# Fitting a nanobody to an archaeal thioredoxin-like protein

A phenylalanine on one of the target's helices sits at the center of this binding site, its ring surrounded by nanobody side chains. The target is a thioredoxin-like fold domain-containing protein from Archaea. All structures and outcomes described here are computed predictions, untested by experiment.

Target sequence: MRVSNDVLREIEITFFFTPDCESCEEVYEFIEENLERISTEIGVKVTLKPIEVFSHLSIAEELGIVAVPSILIGKRMIIGSKEKSELIDEIKEAIKEVVESE

Starting nanobody: QVQLQESGGGLVQAGGSLRLSCAASGRTDSISLVAWFRQTPGKEREFVAAIILSSGNTLYADSVKGRLTISRGNAKNTVSLQMNVLKPDDTAVYYCAALAKGPPPEHLYWGQGTQVTVSS

Structure prediction before any mutation:
């Protein structure tokens, strides 16, 4: 039987995208493919939540989203990058900051 | 850099029609998608319609299907929103937005809005 609050900390990555954003699709799939590895390396459960900006505009405006893809982890916003490996490194760093702050 | 200007708003009787226009300037060759949103007083801004410029494919919110039509405008670098059979509930500020194609990140640009008022 799994006990989540003592053994498994969960960190949610929120992924903001729009319709017709091919780079968003590519970046989303890349992050998704790496979720298990990131989780194992850091020792937490990492989940990915897609939010379509046009359908959730009030949330996007409150967070100041001006470009896609944009990725929220804790309080840190990561704006998409040409270099996918660099993006994964930034994601790992942001997750570690959340873990270490609490 | 892209600038957007909406036009065509105003006062219209219920059952009437209006055509809104979104005119783009700046680096317009980078625009891949144009969308319309609206905001009524006391409510969240909501998606209305979008057009993908390369294909002409359109997307509509369920609340507006059949009454509102997004299309390329007659003037260069414009997109139109044809609004038919208008109801008082369509009263809102209408905003256009554009997604600029490019290497990630792709940027969103917004217009300032145009008021549509539908009287009963």
């Amino acid at each position: 039987m799994r006990v989540s609050n003592d053994v498994l900390r969960e960190i949610e990555i929120t992924f903001f995208f729009t319709p017709d954003c091919e780079s968003c699709e590519e970046v989303y799939e890349f992050i998704e493919e790496n979720l298990e590895r990131i989780s194992t390396e850091i020792g937490v459960k990492v989940t990915l939540k897609p939010i379509e900006v046009f359908s959730h505009l009030s949330i996007a405006e409150e967070l100041g989203i001006v470009a896609v893809p944009s990725i929220l982890i804790g309080k840190r916003m990561i704006i998409g990058s040409k270099e996918k490996s660099e993006l994964i490194d930034e994601i790992k760093e942001a997750i570690k900051e959340v873990v270490e702050s609490e | 850099q892209v600038q957007l200007q909406e036009s065509g708003g105003g006062l219209v009787q219920a059952g009437g029609s209006l055509r809104l226009s979104c005119a783009a300037s700046g680096r317009t060759d980078s625009i891949s998608l144009v969308a319309w949103f609206r905001q009524t007083p006391g409510k969240e801004r909501e998606f209305v319609a979008a057009i993908i410029l390369s294909s002409g494919n359109t997307l509509y919110a369920d609340s507006v299907k059949g009454r509102l039509t997004i299309s390329r405008g007659n003037a260069k670098n414009t997109v139109s929103l044809q609004m038919n059979v208008l109801k008082p509930d369509d009263t809102a500020v209408y905003y256009c937005a554009a997604l600029a194609k490019g290497p990630p990140p792709e940027h969103l640009y917004w217009g300032q809005g145009t008021q549509v008022t539908v009287s009963s």

Numbering is sequential along each chain and follows no antibody scheme. The central ring is target Phe54, enclosed by binder Leu33 and Ala35 of the CDR1 loop, Phe37 and Phe47 of the framework, and Leu108 of CDR3. Other framework contacts reach target Leu57, Ser58 and Glu61. CDR2 meets the target loop at Pro19 and Asp20, while CDR3 forms backbone hydrogen bonds with target Val66 and Val68.

Each trial is compared with the working design, meaning the best design so far.

## Trial 1: Ile52Thr/Pro105Ser/His107Tyr

Ile52Thr/Pro105Ser/His107Tyr is predicted to strengthen binding. In CDR2, threonine keeps isoleucine's contact with target Asp20 and adds a hydrogen bond, a natural role for a hydroxyl beside an acid. In CDR3, Ser105 trades proline's packing against target Ala67 and Ile79 for a hydrogen bond to the backbone of target Ser81. Tyr107 rests on target Ala67, as histidine does.

Elsewhere, binder Leu99 gains contact with target Thr18 and Val68, while contacts with target Ser23 lapse and binder Leu33 leaves target Pro19. The new hydrogen bonds may explain the gain, but no replacement is isolated. All three enter the working design.

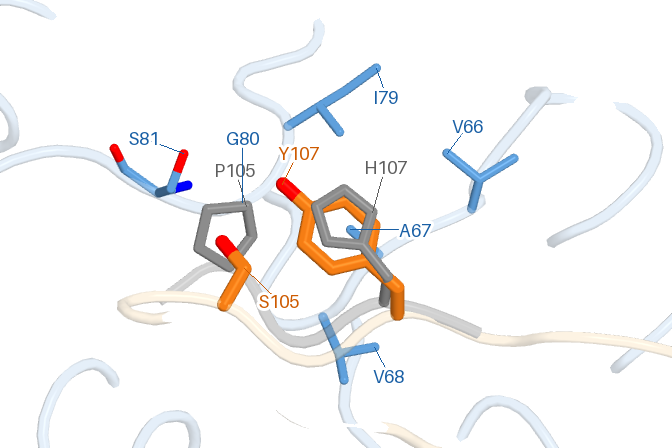
Pro105Ser and His107Tyr near target Ala67, Ile79 and Ser81, with old side chains in gray, new ones in orange and target residues in blue. These views use one predicted model apiece and draw its polar contacts as dashes; a bond that most other predictions lack is treated as absent in the text.

## Trial 2: Ala50Ser/Leu108Trp

The calculation disfavors Ala50Ser/Leu108Trp. CDR2 position 50 only grazes target Phe54 with either side chain. In the working design, Leu108 is now held mainly by its backbone bond to target Val66; tryptophan keeps that bond and adds packing against target Thr18, Phe54 and Val66. The contacts do not explain the loss, a reminder that more contact need not mean a better fit. Neither replacement is kept.

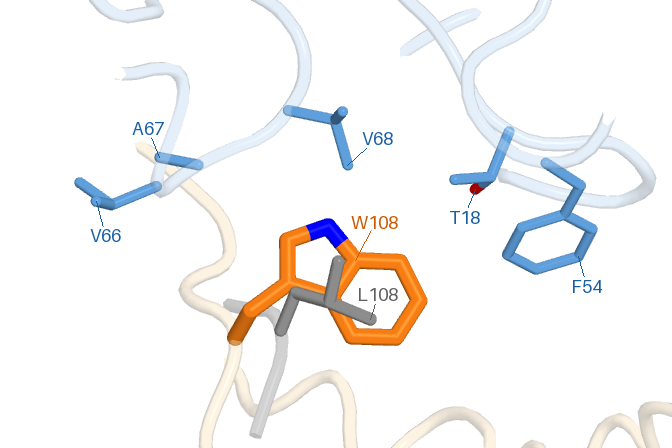
Leu108Trp among target Thr18, Phe54 and Val66.

## Trial 3: Pro104Tyr/Ser105Asp/Leu108Gly

Pro104Tyr/Ser105Asp/Leu108Gly is predicted to weaken binding greatly. Beforehand, binder Pro104 and Ser105 both engage target Ser81, and Leu108 pairs with the backbone of target Val66. Afterward, the nanobody cannot be placed reliably, so there are no new contacts to read. Removing a proline and adding a glycine may leave CDR3 too flexible. The working design stands.

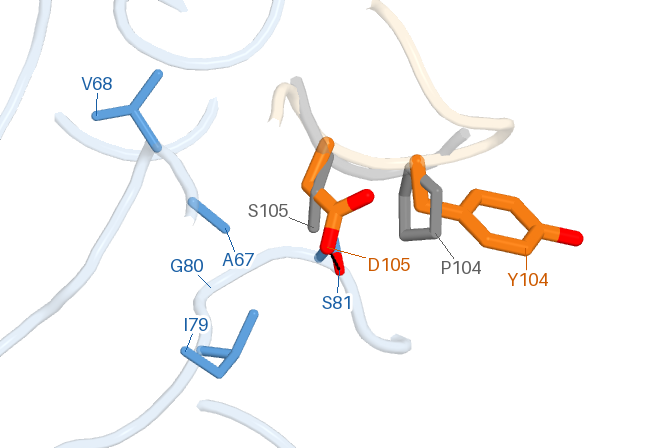
Ser105Asp and Pro104Tyr near target Ile79, Gly80 and Ser81.

## Trial 4: Pro104Tyr/Leu108Phe

Pro104Tyr/Leu108Phe is favored by the calculation. Phe108 retains leucine's backbone bond and settles among target Thr18, Val53, Phe54, Val66, Ala67 and Val68, a largely nonpolar pocket that plausibly suits a flat hydrocarbon ring. Tyr104 extends proline's contact with target Ser81 to Lys82, while binder Ala35 loses touch with target Phe54.

Both replacements are carried forward, and either may supply the gain. Since Tyr104 is accommodated here, it is unlikely to be the sole cause of the loss in trial 3.

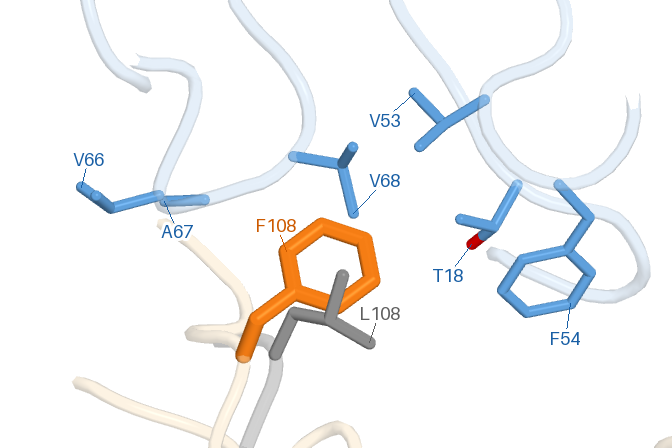
Leu108Phe among target Thr18, Val53, Phe54, Val66, Ala67 and Val68.

## Trial 5: Tyr104Gly/Tyr107Leu/Phe108Leu

With Tyr104Gly/Tyr107Leu/Phe108Leu, binding is predicted to weaken. Leu108 keeps the backbone bond but gives up the ring's pocket contacts, and Leu107 reaches target Ala67 where tyrosine also covers Val66. Gly104 exchanges side-chain packing for backbone hydrogen bonding to target Ser81. That bonding, even with binder Ala35 back against target Phe54, apparently cannot offset the lost aromatic packing. The set is dropped.

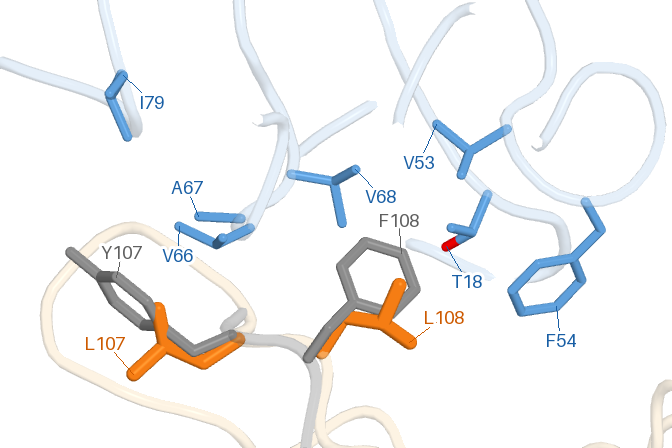
Phe108Leu and Tyr107Leu beside target Phe54, Val66 and Ala67.

## Trial 6: Glu106Phe/Phe108Tyr

The calculation strongly disfavors Glu106Phe/Phe108Tyr. These two positions normally tie the CDR3 backbone to target Val68 and Val66, and the variant yields no trustworthy complex. Tyrosine adds only a hydroxyl to Phe108, but burying one without a partner can be costly. The new ring at 106 could also be responsible, and neither is retained.

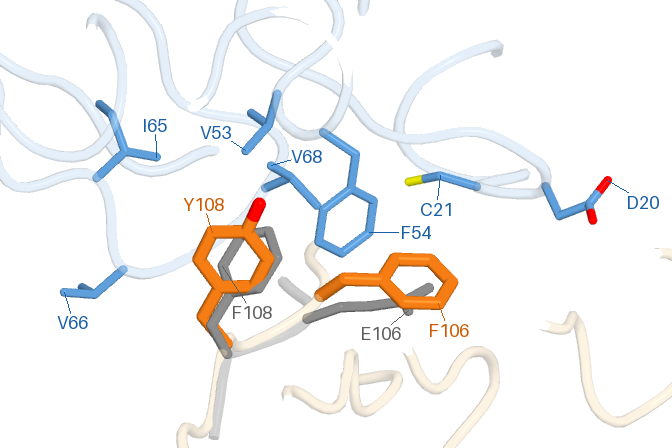
Phe108Tyr and Glu106Phe with target Cys21, Phe54, Val66 and Val68.

## Trial 7: Leu99Phe/Tyr104Gly/Glu106Lys

Leu99Phe/Tyr104Gly/Glu106Lys is predicted to weaken binding sharply and is discarded. Leu99, at the base of CDR3, ordinarily lies against target Thr18 and Val68, which binder Phe108 also touches. A second ring might crowd that space, and the charge reversal at 106 is another suspect. With the bound arrangement uncertain, both ideas remain inferences.

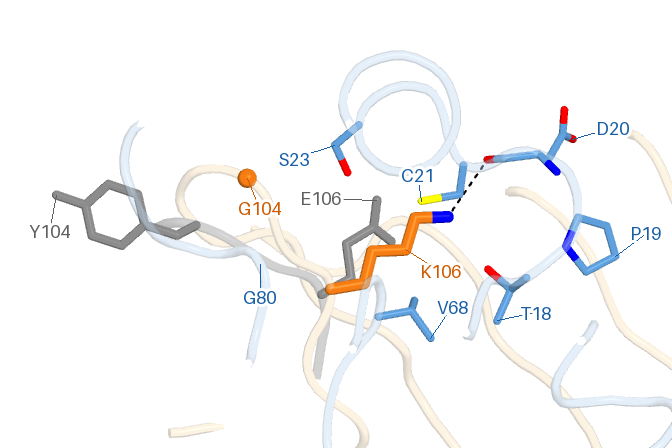
Glu106Lys and Tyr104Gly near target Cys21, Ser23, Val68 and Gly80.

## Trial 8: Asn57Ala/Leu99Tyr/Tyr104Phe

Asn57Ala/Leu99Tyr/Tyr104Phe is heavily disfavored by the calculation, and no dependable interface emerges. Asn57 in CDR2 only skims target Asp20, and Phe104 preserves the kind of ring that lies against target Ser81 and Lys82. The bulkier residue at 99 therefore seems the likeliest cause, though it is not tested alone. The working design is unchanged.

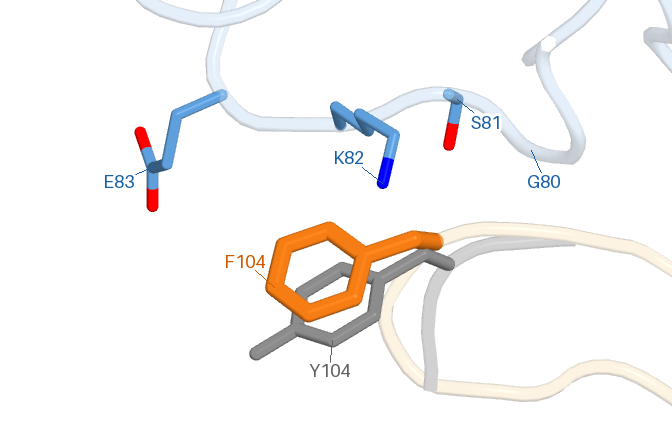
Tyr104Phe beside target Gly80, Ser81, Lys82 and Glu83.

## Trial 9: Tyr104Gly/Glu106Tyr/Tyr107Leu

Tyr104Gly/Glu106Tyr/Tyr107Leu is predicted to weaken binding. Tyr106 preserves the backbone bond to target Val68 and adds contact with Cys21, so a ring can fit at this position. As in trial 5, Gly104 bonds to target Ser81 but leaves Lys82, and Leu107 loses target Val66. Those losses may outweigh the additions, and the replacements are set aside.

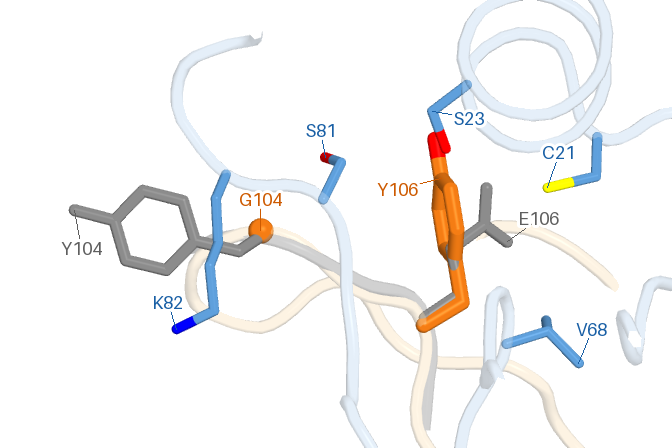
Glu106Tyr and Tyr104Gly with target Cys21, Val68, Ser81 and Lys82.

## Trial 10: Leu33Pro/Asn57Asp/Tyr107Glu

The calculation disfavors Leu33Pro/Asn57Asp/Tyr107Glu. Pro33 still meets target Phe54, but Asp57 has no lasting contact, and Glu107 merely brushes target Val66 and Ala67, a nonpolar patch probably ill suited to a charge. Binder Ser32 takes over from Thr52 in bonding to target Asp20, and binder Leu59 leaves target Pro19. Although binder Ala35 and Ala50 gain contact with target Phe54, the set is not kept.

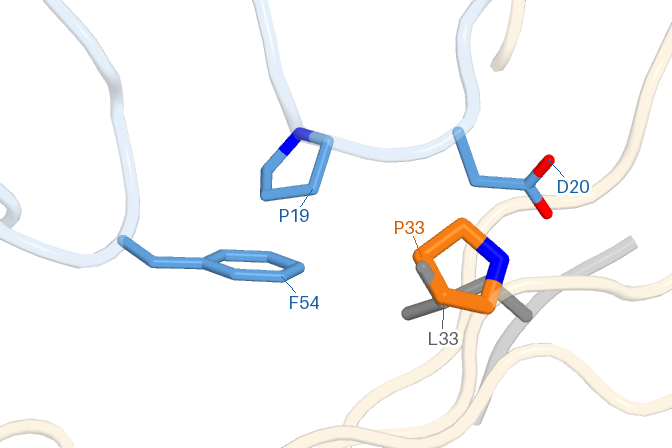
Leu33Pro near target Pro19, Asp20 and Phe54.

## Trial 11: Ser55Val/Leu59Ile/Phe108Tyr

Much weaker binding is predicted for Ser55Val/Leu59Ile/Phe108Tyr, whose position on the target is unresolved. The CDR2 replacements look modest: Ser55 scarcely reaches target Asp20, and Leu59, which rests on target Pro19, becomes its isomer. Suspicion falls again on a hydroxyl in the pocket around binder position 108, although added branching near the CDR2 backbone could matter. The working design stays.

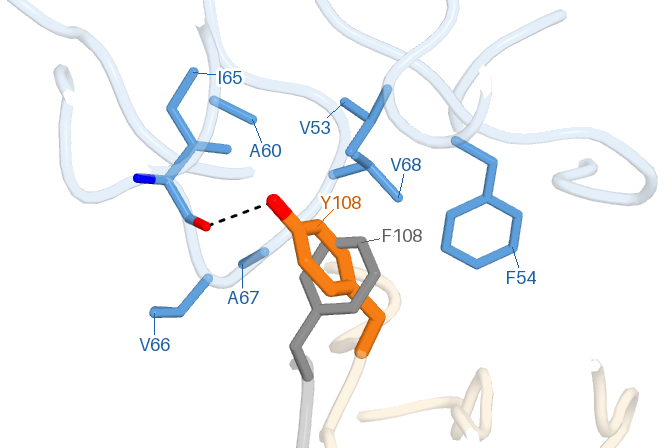
Phe108Tyr among target Val53, Phe54, Ile65 and Val66.

## Trial 12: Thr52Leu/Tyr104Gln/Phe108Tyr

Thr52Leu/Tyr104Gln/Phe108Tyr is strongly disfavored by the calculation and gives no credible bound structure. Leucine lacks the hydroxyl with which Thr52 can bond to target Asp20, and glutamine removes the ring beside target Ser81 and Lys82. Tyr108 now accompanies large losses with three different sets of partners, which strengthens the case against it without isolating it. Nothing is carried forward.

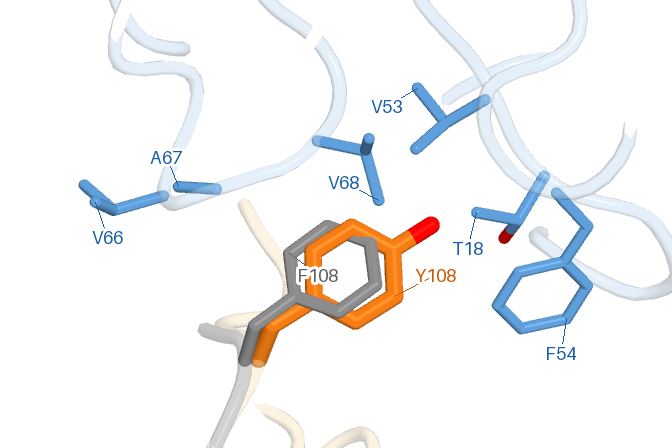
Phe108Tyr with target Thr18, Phe54, Val66 and Val68.

## Trial 13: Leu99Phe/Tyr104Ala/Phe108Val

Leu99Phe/Tyr104Ala/Phe108Val is predicted to weaken binding substantially. The nanobody shifts on the target, and neither Ala104 nor Val108 holds a stable contact; even the backbone bond to target Val66 disappears. Phe99 meets target Phe54 in place of Thr18 and Val68. Shrinking two CDR3 side chains while enlarging another appears to unseat the loop, and the variant is rejected.

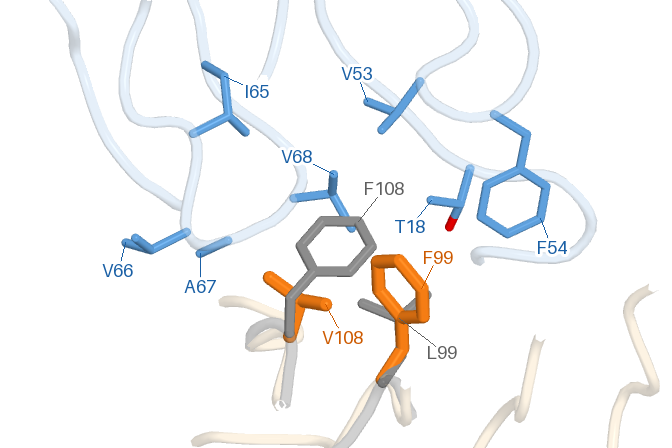
Phe108Val and Leu99Phe near target Thr18, Phe54, Val66 and Val68.

## Trial 14: Tyr104Gly/Ser105Leu/Glu106Ser

The calculation disfavors Tyr104Gly/Ser105Leu/Glu106Ser. Ser105 makes only glancing contacts in the current working design, whereas leucine lies against target Ile79 and Gly80. Ser106 maintains the backbone bond to target Val68. Gly104, however, gives up the packing against target Ser81 and Lys82, this time with no hydrogen bond in return, which may account for the loss. The set is dropped.

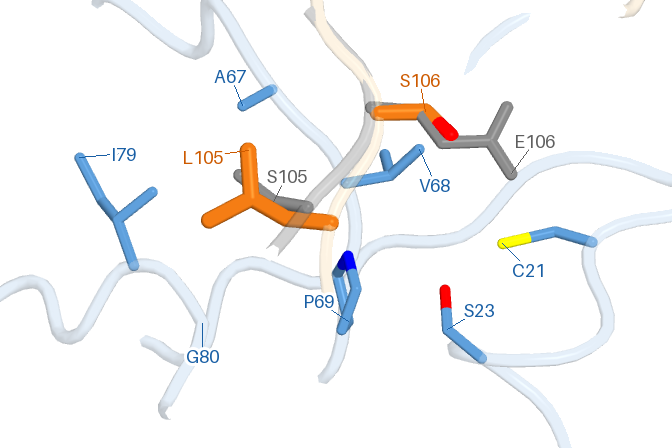
Ser105Leu and Glu106Ser beside target Val68, Ile79 and Gly80.

## Trial 15: Ser32His/Leu33Met/Tyr104Thr

Ser32His/Leu33Met/Tyr104Thr is predicted to strengthen binding. In CDR1, His32 forms a hydrogen bond to the backbone of target Asp20, where the shorter serine has no steady partner. Flexible Met33 keeps leucine's contact with target Phe54 and also reaches Asp20. In CDR3, Thr104 swaps tyrosine's packing for backbone hydrogen bonding to target Ser81.

Binder Ala35, Ala50 and Leu99 also close around target Phe54. In exchange, binder Thr52 keeps only its hydrogen bond to target Asp20, and binder Phe108 loses target Ala67 and Val68. Gly104 makes the same Ser81 bonds in disfavored variants, so CDR1 may contribute much of the gain, though the effects cannot be separated. All three replacements join the working design.

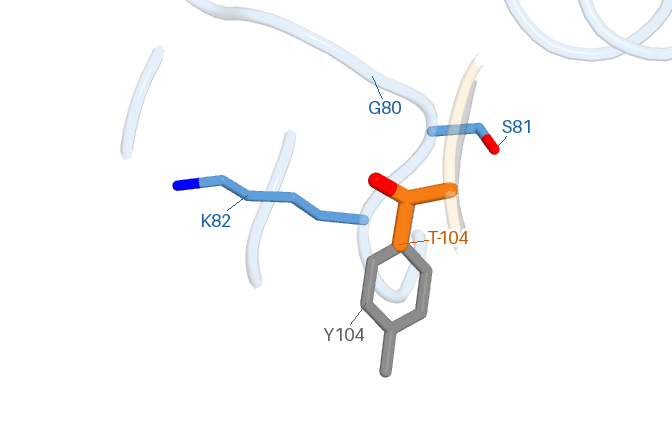
Tyr104Thr next to target Gly80, Ser81 and Lys82.

## Trial 16: Thr104Asp/Ser105Asn/Tyr107Val

Thr104Asp/Ser105Asn/Tyr107Val leaves predicted binding about the same. Asp104 retains part of the hydrogen bonding to target Ser81, and Val107 only grazes the Val66 and Ala67 surface that tyrosine covers on the target. Meanwhile, Asn105 settles against target Gly80 and binder His32 against target Asp20. Gains and losses seem to cancel, and the working design is retained.

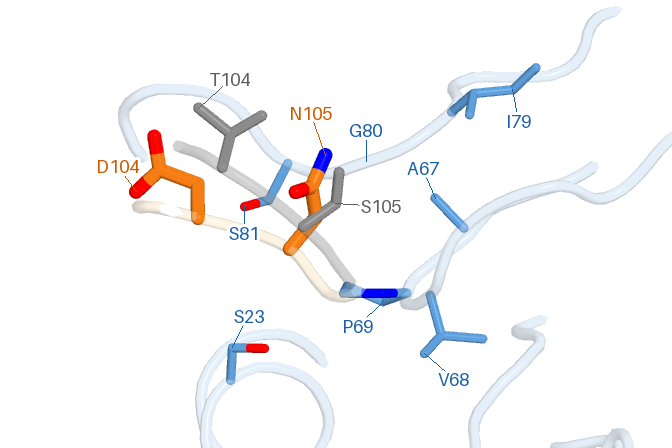
Ser105Asn and Thr104Asp near target Ile79, Gly80 and Ser81.

## Trial 17: Leu99Phe/Thr104Leu

The calculation strongly disfavors Leu99Phe/Thr104Leu. Phe99 touches target Thr18 and Phe54 just as leucine does, but its surroundings change. Binder Ala35 and Phe108 lose target Phe54, Phe108 picks up target Ala67 and Val68, and binder Tyr107 loses target Val66. Leu104 also trades hydrogen bonding for packing against target Ser81 and Lys82. A plausible reading is that the larger residue at 99 displaces its neighbors from the central ring. Neither replacement is kept.

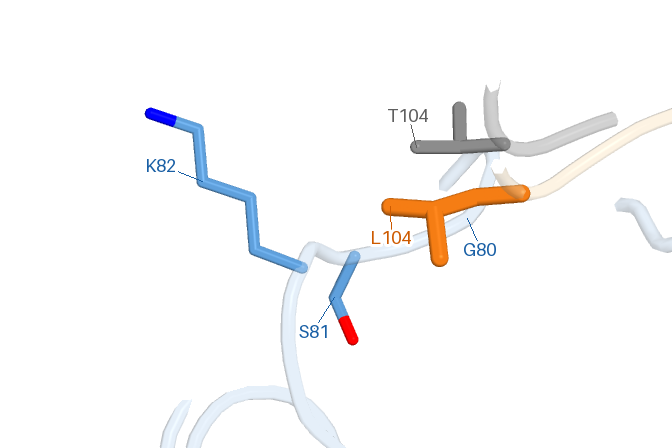
Thr104Leu beside target Gly80, Ser81 and Lys82.

## Trial 18: Met33Ser/Asn57Lys/Phe108Trp

Met33Ser/Asn57Lys/Phe108Trp is predicted to weaken binding severely, and the complex is too uncertain to interpret. Serine is probably too short to span target Asp20 and Phe54 as methionine does. Tryptophan, also present in trial 2, may be too large to sit comfortably among target Val53, Phe54 and Val66. The effect of lysine at the peripheral position 57 is unknown. The set is discarded.

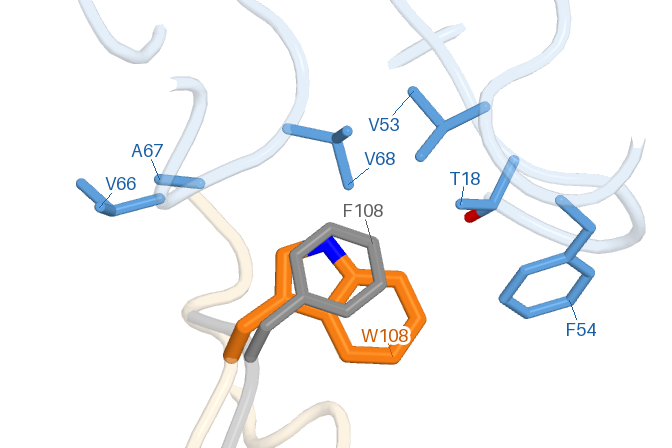
Phe108Trp among target Val53, Phe54 and Val66.

## Trial 19: Thr52Met/Ser105Arg/Tyr107Phe

Thr52Met/Ser105Arg/Tyr107Phe is heavily disfavored by the calculation, with no reliable placement of the nanobody. Methionine removes the hydroxyl beside target Asp20, and arginine brings a long, charged side chain near target Ala67, Val68 and Ile79. Either seems more disruptive than Phe107, which keeps a ring for target Val66 and Ala67, but the cause is unresolved. None is adopted.

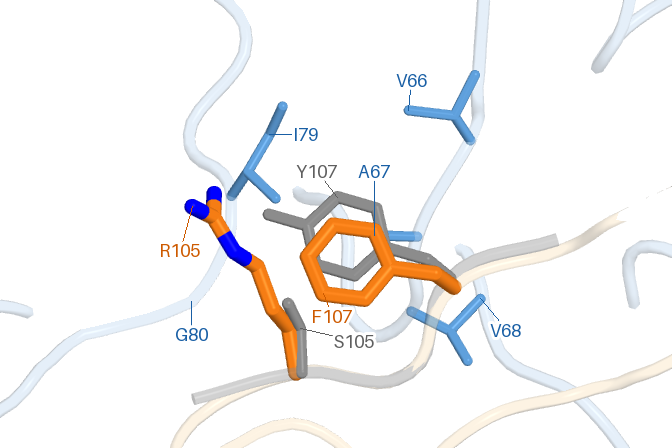
Ser105Arg and Tyr107Phe with target Val66, Ala67, Val68 and Ile79.

## The final design

The best design is the one from trial 15, and it is predicted to bind much more strongly than the starting nanobody. It differs from the start by Ser32His/Leu33Met/Ile52Thr/Pro104Thr/Pro105Ser/His107Tyr/Leu108Phe, and its interface is modelled with confidence.

Final sequence: QVQLQESGGGLVQAGGSLRLSCAASGRTDSIHMVAWFRQTPGKEREFVAAITLSSGNTLYADSVKGRLTISRGNAKNTVSLQMNVLKPDDTAVYYCAALAKGPTSEYFYWGQGTQVTVSS

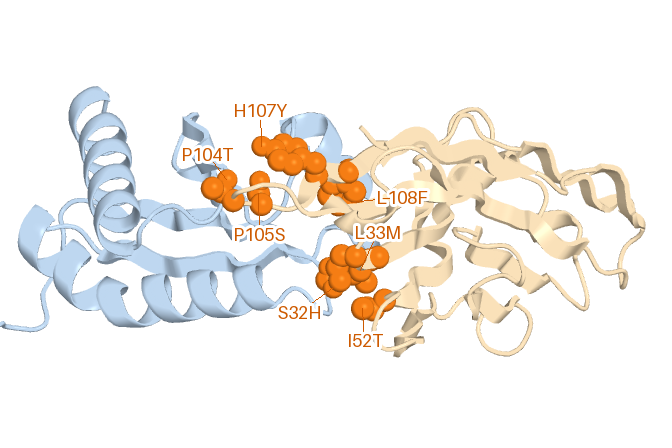
The whole final complex, with the target in pale blue, the binder in pale orange and side chains that differ from the start as orange spheres.

## What this target wants from a binder

The predictions favor a close nonpolar enclosure around target Phe54, supplied by binder Met33, Ala35, Phe37, Phe47, Ala50, Leu99 and Phe108. Within it, they point to phenylalanine at 108 and leucine at 99. Alongside, binder Phe37, Arg45 and Trp110 cover target Leu57, Glu44 hydrogen-bonds to target Ser58, and Arg45 forms a salt bridge with target Glu61. These framework residues are never varied, so their preferences are untested.

Around target Asp20, the favored designs offer hydrogen-bonding side chains, histidine at binder position 32 and threonine at 52. In CDR3, the backbone does much of the polar work, with binder positions 104, 106 and 108 bonding to target Ser81, Val68 and Val66, respectively. The calculation favors this loop with threonine or tyrosine at 104, a small polar residue at 105 and the original glutamate at 106. Tyrosine at 107 covers target Val66 and Ala67, although valine is tolerated in one combination.

The predictions argue against aromatic residues at binder position 99 and against tyrosine, tryptophan or small side chains at 108. More tentatively, they disfavor nonpolar residues at 52, glycine at 104 and a negative charge at 107. Because every trial combines replacements, these preferences are inferred from patterns, and the firmest are at 99 and 108, where the same result recurs with different partners.